The target is a GNAT family N-acetyltransferase, or possibly a single domain of one. Its binding site spans a stretch of strand, a neighbouring helix and the surrounding loops, with hydrophobic side chains set among charged ones. The binder was a helical miniprotein of 84 residues. All structures and binding verdicts here came from computation, not experiment.

Target sequence: MDPRIVIHPPSPDDPHGGRRVHYDSAILGLARGESDLREFLRRAGFPGWEDADLEDPGLFRWEGGGPETWSE

Starting binder: NILEEFDKKEAAIDELAKTAPPEEVIKARIEASQEFIEKLIEIAKKKLESKGISKEKKEALEDFLSGSYFPTDSQRDIIREALQ

Predicted structure:
């Protein structure tokens, strides 16, 4: 089962840094840290947003770097 | 204003969440956010063309437009201030 939440790598096209976060084809937002990501999940209504293991490959697809990296 | 319209729509989804399955609620929140963002993009583009816009407000709107994204509560406040 492929994870539906994808965190894209930081891009030079995002002049203030951060990583675009998608749920399927929909953009959840531009996260500049772990707390922003959890806020996107909370606002979208994902159950378990507060305790989600951000490193769980069954829940999240991290493209490029993992949750320790949020800018170039 | 569109921020009040979005807040009203989110309140309606909060009521839906009391009885609807989580997948339905998630879809509704994402759809409302996308509609809101589309309206914000148009308003921000027009505001950037206005005379006398401060450098601070210009930078905030340009940052928002580069992201084209679902704003957090704090980002929504920044955008609200920049649009005024």
């Amino acid at each position: 089962m492929d994870p539906r939440i994808v965190i894209h790598p930081p891009s030079p096209d995002d002049p203030h840094g951060g990583r675009r976060v998608h749920y399927d084809s929909a953009i959840l937002g531009l996260a500049r840290g772990e707390s922003d990501l959890r806020e996107f999940l909370r606002r979208a209504g994902f159950p378990g947003w507060e305790d989600a293991d951000l490193e769980d490959p069954g829940l999240f697809r991290w493209e490029g770097g993992g949750p320790e990296t949020w800018s170039e | 204003n569109i921020l009040e319209e979005f807040d009203k729509k989110e309140a309606a989804i909060d009521e839906l969440a009391k009885t609807a399955p989580p997948e339905e609620v998630i879809k509704a929140r994402i759809e409302a956010s996308q509609e809101f963002i589309e309206k914000l993009i148009e308003i921000a583009k027009k505001k950037l063309e206005s005379k006398g816009i401060s450098k601070e407000k210009k930078e905030a709107l340009e940052d928002f437009l580069s992201g084209s994204y679902f704003p957090t509560d704090s980002q929504r406040d920044i955008i609200r201030e920049a649009l005024q």

At the start, Ile26, Arg29 and Ile30 on the binder's second helix lay against a patch formed by the target's Tyr23, Leu28 and Ala44 to Phe46. A binder loop, Tyr69 to Thr72, reached both the target's strand and its helix. The binder's Glu23, Asp63 and Asp73 made salt bridges to target arginines. Each step mutated the template, meaning the best binder so far.

The first step changed Glu42 to Pro, Ser68 to Gly and Tyr69 to Pro, and the result was superior by the score. Tyr69 had rested against the target's Ile27 and Gly29, whereas Pro69 lay against Ile27 and Leu28. Gly68 grazed the same strand, where serine had made no steady contact, and position 42 stayed out of the interface. The binder's Phe70 gained a backbone-to-backbone hydrogen bond with the target's Leu28 and a contact with Ala44, while its Glu59 reached the target's His16. A flexible glycine beside a rigid proline may have helped the loop settle against the strand, though no mutation was tested alone. This design became the template.

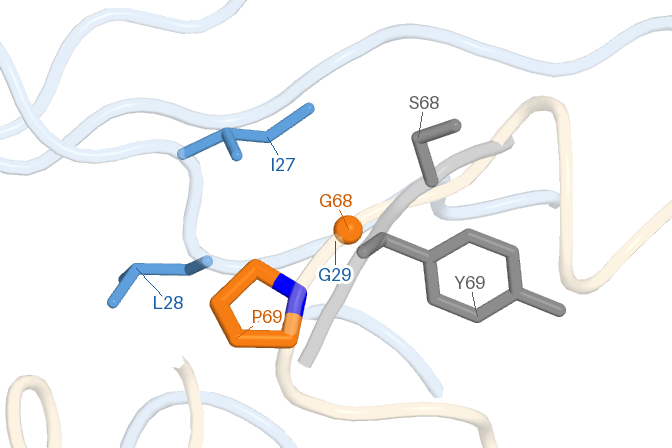
Tyr69 to Pro and Ser68 to Gly near the target's Ile27, Leu28 and Gly29, with the old binder laid onto the new pose, old side chains gray, new ones orange and target residues blue. Each close-up shows one of several predicted models, with close polar atoms joined by dashes; the text follows the consensus of the predictions, so the two can differ.

Next came Ile26 to Leu, Arg29 to Glu and Asp73 to Ser. The variant was far inferior by the score, and no reliable binding pose emerged. Ile26 had nestled among the target's Tyr23, Ala44, Gly45 and Phe46, Arg29 had leaned on Ala44, and Asp73 had paired with the target's Arg43. Leucine branches differently and serine has no charge, so both packing and charge pairing may have suffered.

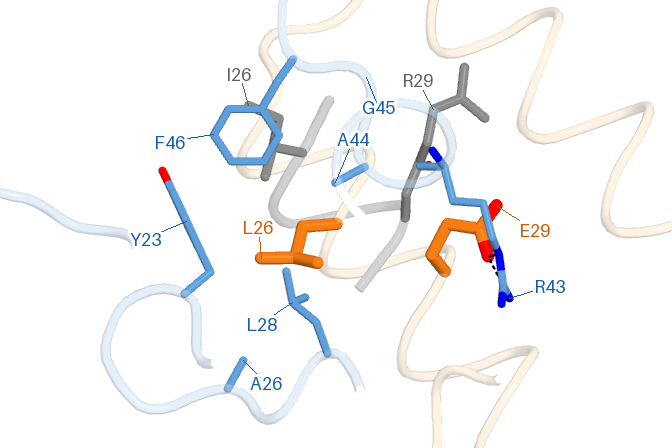
Ile26 to Leu and Arg29 to Glu, with the target's Tyr23, Leu28 and Arg43 to Phe46.

Combining Ile26 to Ala, Ile30 to Glu and Arg76 to Lys gave a design far inferior by the score, with no dependable pose. Ile30 had covered the target's Tyr23 and Leu28 alongside Ile26. Shrinking one isoleucine and putting a charge in place of the other probably left that greasy patch poorly matched. Lysine kept the positive charge that Arg76 had held near the target's Arg43.

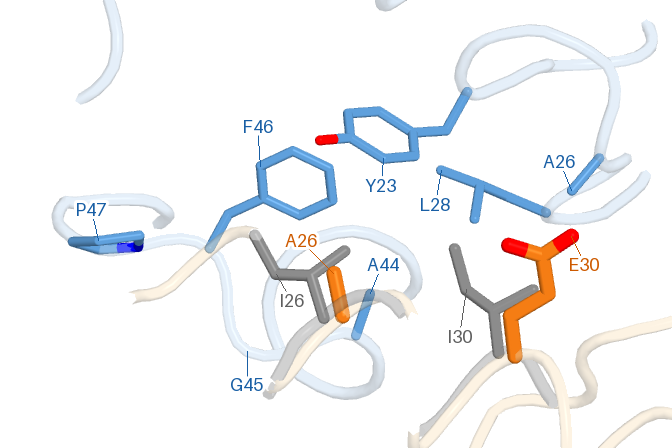
Ile26 to Ala and Ile30 to Glu, laid onto the earlier pose beside the target's Tyr23, Leu28 and Ala44 to Pro47.

With Glu62 to Thr, Gly67 to Ser and Gly68 to Ile, the binder was inferior by the score. Thr62 lost glutamate's faint contact with the target's His16, and the binder's Glu59 and Asp63 also came away from that histidine. Both glycines had skimmed the target's strands, but Ser67 made no steady contact and Ile68 only brushed Gly29. Side chains here may have hindered the loop's close approach.

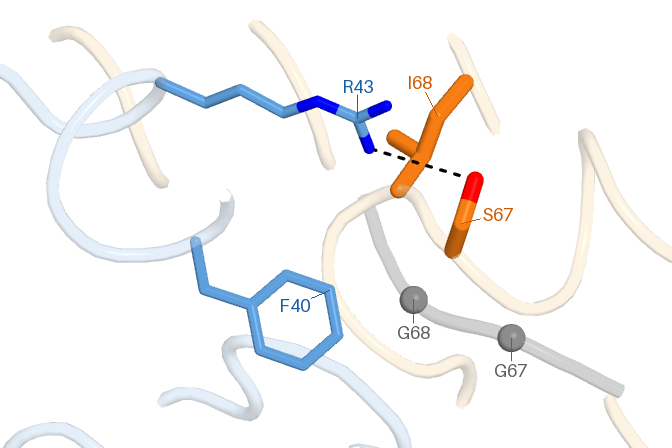
Gly67 to Ser and Gly68 to Ile, with the old binder laid onto the new pose and the target's Phe40 and Arg43 drawn.

The following step introduced Pro22 to Leu, Ile26 to Trp and Gln34 to Trp. By the score it was far inferior, and the binder could not be placed with confidence. Pro22 had sat against the target's Pro47, while Gln34 had no steady partner. Tryptophan may have been too bulky for Ile26's place beside the target's Tyr23 and Phe46, although the loss of the proline could also have mattered.

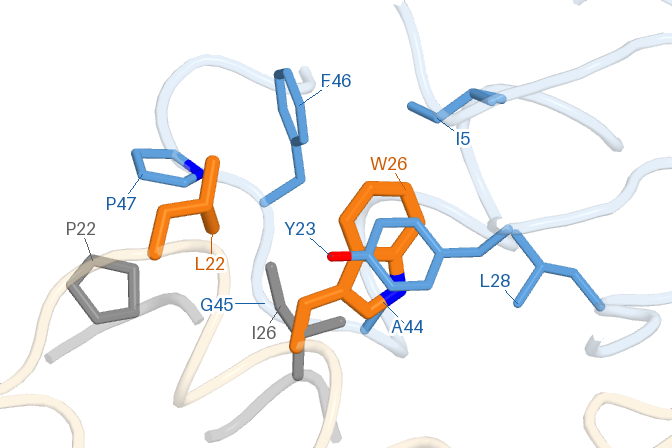
Ile26 to Trp and Pro22 to Leu, with the target's Tyr23, Leu28 and Ala44 to Pro47.

Pro69 to Lys, Phe70 to Tyr and Arg76 to Gln together proved inferior by the score. The pose shifted, and Lys69 lay against the target's Gly29 and Phe40, with its charge near the similarly positive Arg32. Phe70 had touched the target's Leu28, Phe40, Arg43 and Ala44, but Tyr70 kept only Arg43 and lost the backbone hydrogen bond. Its hydroxyl may have suited that largely nonpolar spot poorly. Gln76 made no steady contact, and the binder's packing against the target's Pro47 and His16 was lost.

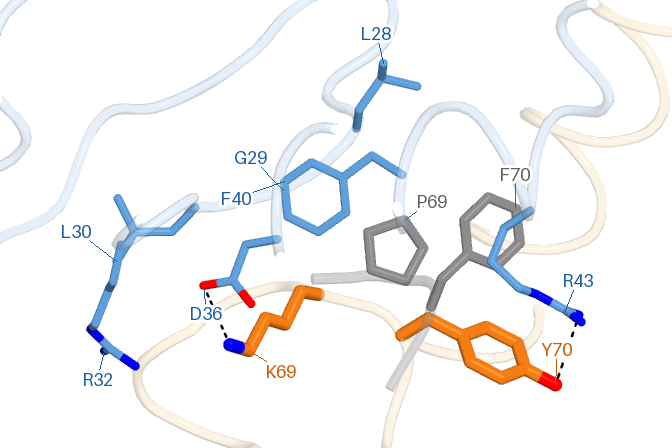
Pro69 to Lys and Phe70 to Tyr, with the old binder laid onto the new pose near the target's Leu28, Arg32, Phe40 and Arg43.

A variant carrying Arg29 to Tyr, Gly68 to His and Phe70 to Thr was far inferior by the score and had no trustworthy pose. Threonine was probably too small and polar to span the target's strand and helix as Phe70 had. The other mutations put rings where Gly68 had approached the strand and where Arg29 had met the target's Ala44, so crowding was also possible.

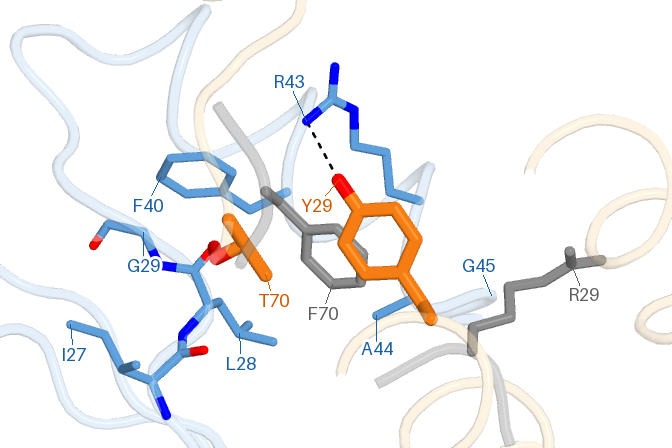
Phe70 to Thr and Arg29 to Tyr, with the target's Leu28, Phe40, Arg43 and Ala44.

Ile26 to Leu was then paired with Lys27 to Glu and Asp73 to Ile. The score marked this as far inferior, with the binding pose unresolved. Lys27 had been near the target's Arg4, so reversing its charge could in principle have eased a repulsion. Any such benefit was apparently outweighed by reshaping position 26, removing Asp73's salt bridge to the target's Arg43, or both.

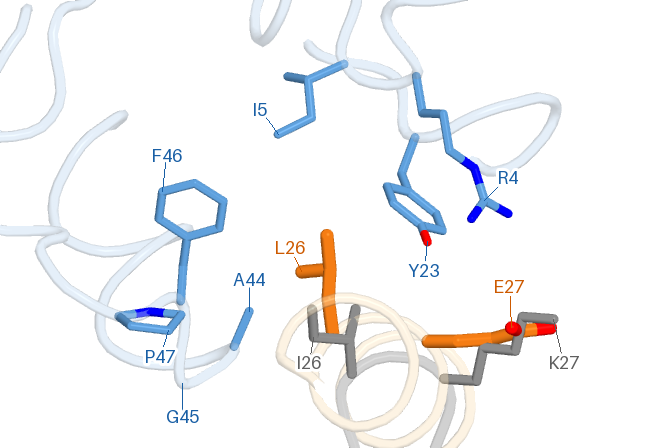
Ile26 to Leu and Lys27 to Glu, with the target's Arg4, Tyr23 and Ala44 to Pro47.

Changing Glu23 to Gln, Ile26 to Lys and Arg29 to Met produced a binder far inferior by the score, again without a convincing pose. Neutral glutamine could not reproduce Glu23's salt bridge with the target's Arg4, and lysine brought a charge to Ile26's hydrophobic surroundings. Either might explain the result, and methionine's ability to replace Arg29 against the target's Ala44 remained unknown.

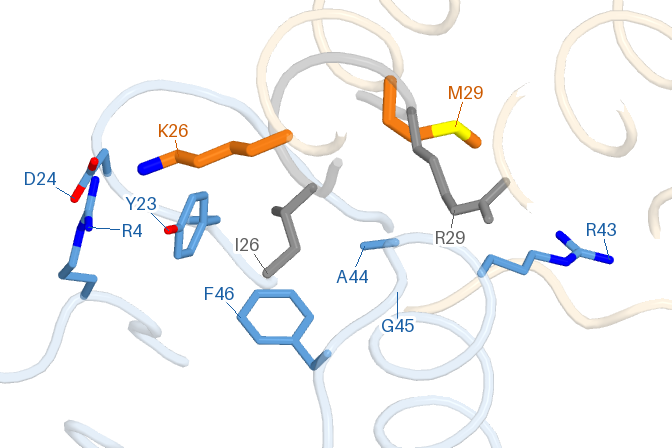
Ile26 to Lys and Arg29 to Met, laid onto the earlier pose with the target's Arg4, Tyr23 and Arg43 to Phe46.

Another step made Ile26 to Val, Glu59 to Phe and Phe70 to Ala. It was far inferior by the score and yielded no reliable placement. Valine trimmed a carbon from the side chain facing the target's Tyr23 and Phe46, while alanine removed the whole ring between its Leu28 and Phe40. Thinning both hydrophobic contacts was a plausible cause, though Glu59's contact with the target's His16 was also at stake.

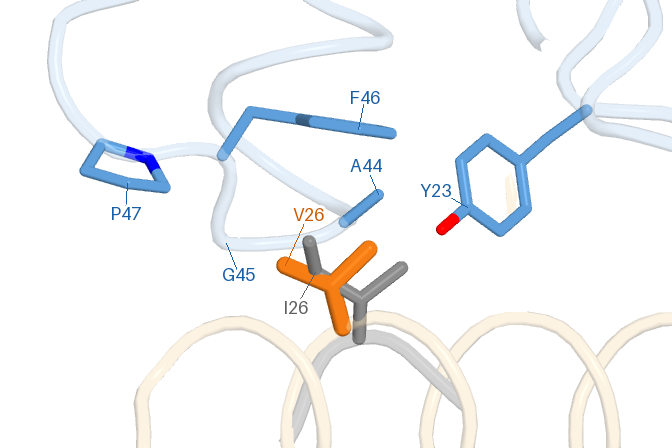
Ile26 to Val, with the target's Tyr23 and Ala44 to Pro47.

The combination of Ile41 to Lys, Ser66 to Gly and Pro71 to Met was far superior by the score. Position 41 had no steady target contact before or after, and Gly66 kept serine's hydrogen bond, made through the backbone, to the target's Arg20. Met71 gave up proline's backbone hydrogen bond to the target's Arg43 and only grazed Glu39 and Phe40. The binder's Asp63 gained contact with the target's Leu30, and its Arg76 formed a salt bridge with Glu39, despite also nearing the positive Arg42.

Meanwhile, the binder's Asp73 lost its salt bridge, Ile26 left the target's Gly45, and Ile30 left the target's Tyr23. A more flexible loop may have let the binder reseat, but these mixed changes did not clearly explain so large a gain. All three mutations were carried into the new template.

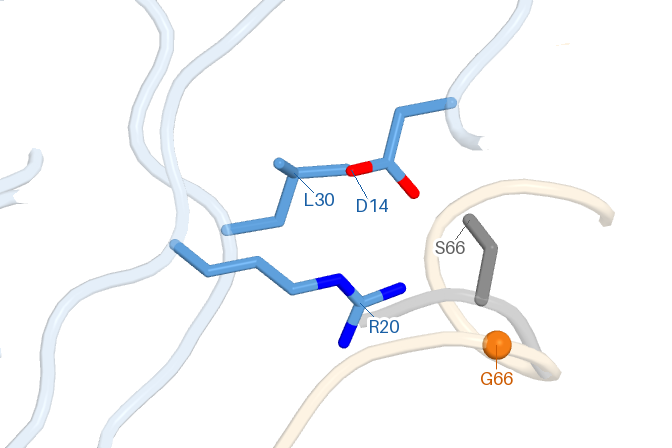
Ser66 to Gly, with the target's Asp14, Arg20 and Leu30.

Ser33 to Thr, Ser74 to Arg and Gln75 to Ile followed, and the design came out far inferior by the score. None of these positions touched the target steadily, before or after. Yet the binder's Pro22 moved from the target's Pro47 to Phe46, and Glu23 gained a hydrogen bond to the target's Tyr23. Arg29 and Ile30 lost their contacts with the target's Ala44 and Leu28, respectively, suggesting an indirect effect on how the second helix sat.

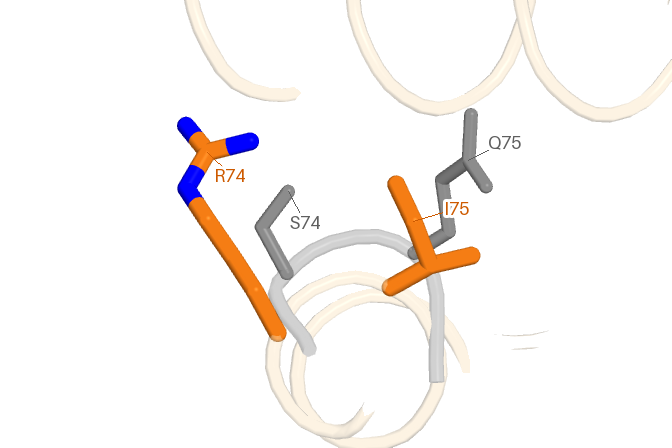
Ser74 to Arg and Gln75 to Ile, with no target residue close enough to draw.

After Ile30 to Val, Gly67 to Tyr and Phe70 to Val, the binder was far inferior by the score. The pose shifted, and Tyr67 hydrogen bonded to the target's Asp13 and Asp14 and lay against Arg20 and Leu30, where glycine had only brushed Arg20. However, Val70 kept just the side-chain contact with the target's Leu28, losing the backbone bond and the reach to the helix. Val30 merely grazed the target's Ala26 and Ile27. New contacts at the rim apparently could not make up for thinner central packing.

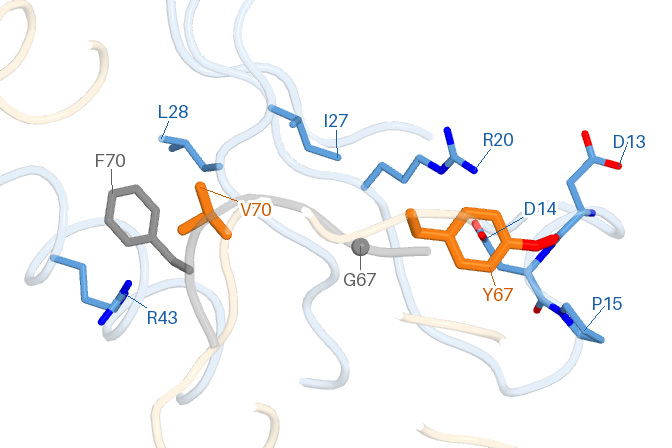
Phe70 to Val and Gly67 to Tyr, with the target's Asp13, Asp14, Arg20, Leu28 and Arg43.

The set of Phe6 to Leu, Gln34 to Ala and Ile43 to Leu was far inferior by the score. Leu6 lost phenylalanine's light touch on the target's Arg43, while the other two positions remained without steady partners. The binder's Arg76 also lost its salt bridge to the target's Glu39. That may have contributed, but the contacts explained little of so large a drop.

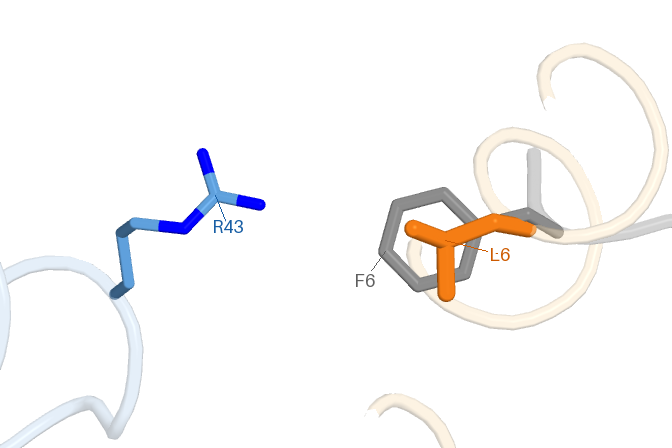
Phe6 to Leu, with the target's Arg43.

Ile43 to Leu was next combined with Ile53 to Leu and Gln75 to Ile, giving a result far inferior by the score. None made steady target contact, yet the pose shifted. Despite some new contacts, the binder's Pro22, Arg29 and Ile30 came away from the target's Pro47, Ala44 and Leu28, respectively. The same losses had accompanied Gln75 to Ile before, which cast suspicion on that mutation without isolating it.

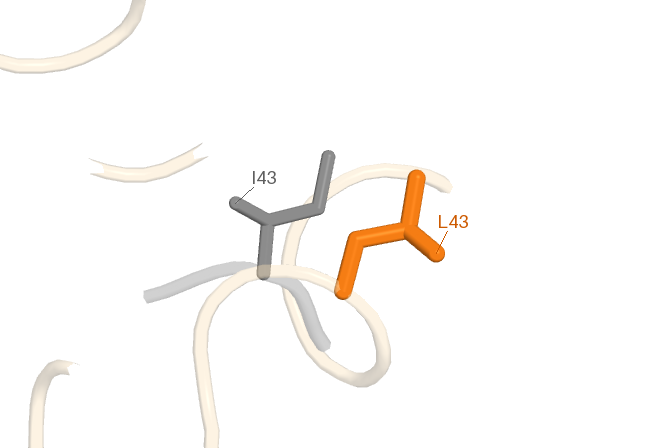
Ile43 to Leu, with the old binder laid onto the new pose and no target residue close enough to draw.

With Ile43 to Leu, Ile53 to Leu and Ser74 to Arg, the variant was inferior by the score. All three positions stayed clear of steady target contact. The binder's Ile26 regained the target's Gly45, and Asp63 lost the target's Leu30. The milder decline fitted the idea that Gln75 to Ile had been disruptive, though the contacts did not account for the remaining loss.

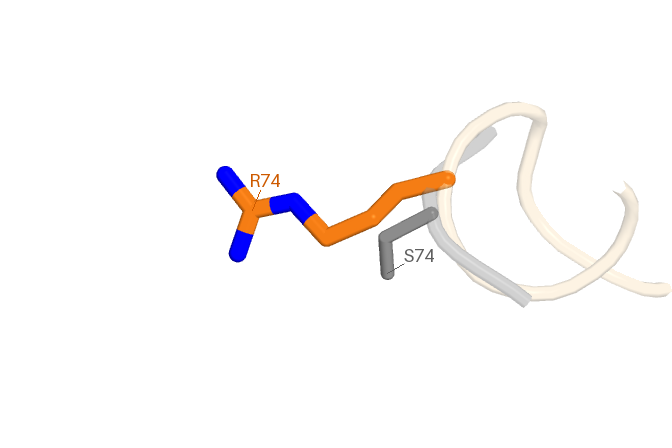
Ser74 to Arg, with no target residue close enough to draw.

The best design overall was the template carrying Ile41 to Lys, Glu42 to Pro, Ser66 to Gly, Ser68 to Gly, Tyr69 to Pro and Pro71 to Met. It was far superior to the start by the score, and its interface was predicted with confidence.

Final binder: NILEEFDKKEAAIDELAKTAPPEEVIKARIEASQEFIEKLKPIAKKKLESKGISKEKKEALEDFLGGGPFMTDSQRDIIREALQ

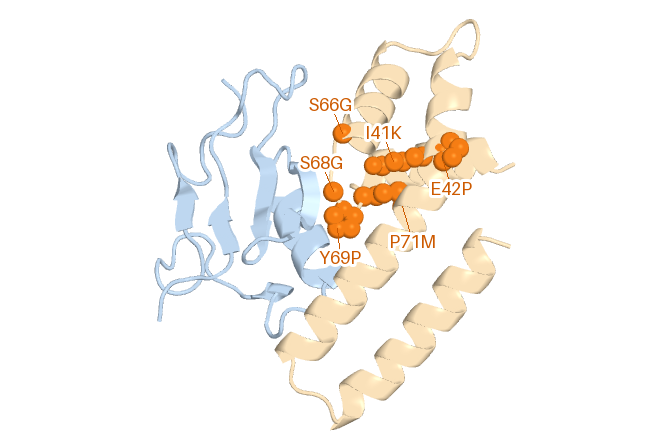
The whole final complex, with the target pale blue, the binder pale orange and side chains that differ from the start as orange spheres.

For this target, the predictions favored two hydrophobic anchors, although mutations always came in groups and individual roles were inferred. One was the binder's second helix, with Ile26 against the target's Tyr23, Ala44 and Phe46, and Ile30 against its Ala26 and Leu28, supported by the binder's Pro22 and Arg29. The other was the binder's Phe70, whose backbone bonded to the target's Leu28 while its ring reached Phe40, Arg43 and Ala44. The favored loop had glycines at 66 to 68, proline at 69 and methionine at 71. At the rim, the binder's Glu23 and Asp63 paired with the target's Arg4 and Arg32, its Glu59 and Glu62 met His16, and its Arg76 paired with Glu39.

The predictions argued against resizing the anchors or making them polar, and against adding bulk at binder positions 67 and 68. They also called for caution away from the interface, where variants that altered the binder's Ile43 or Gln75 consistently fared worse.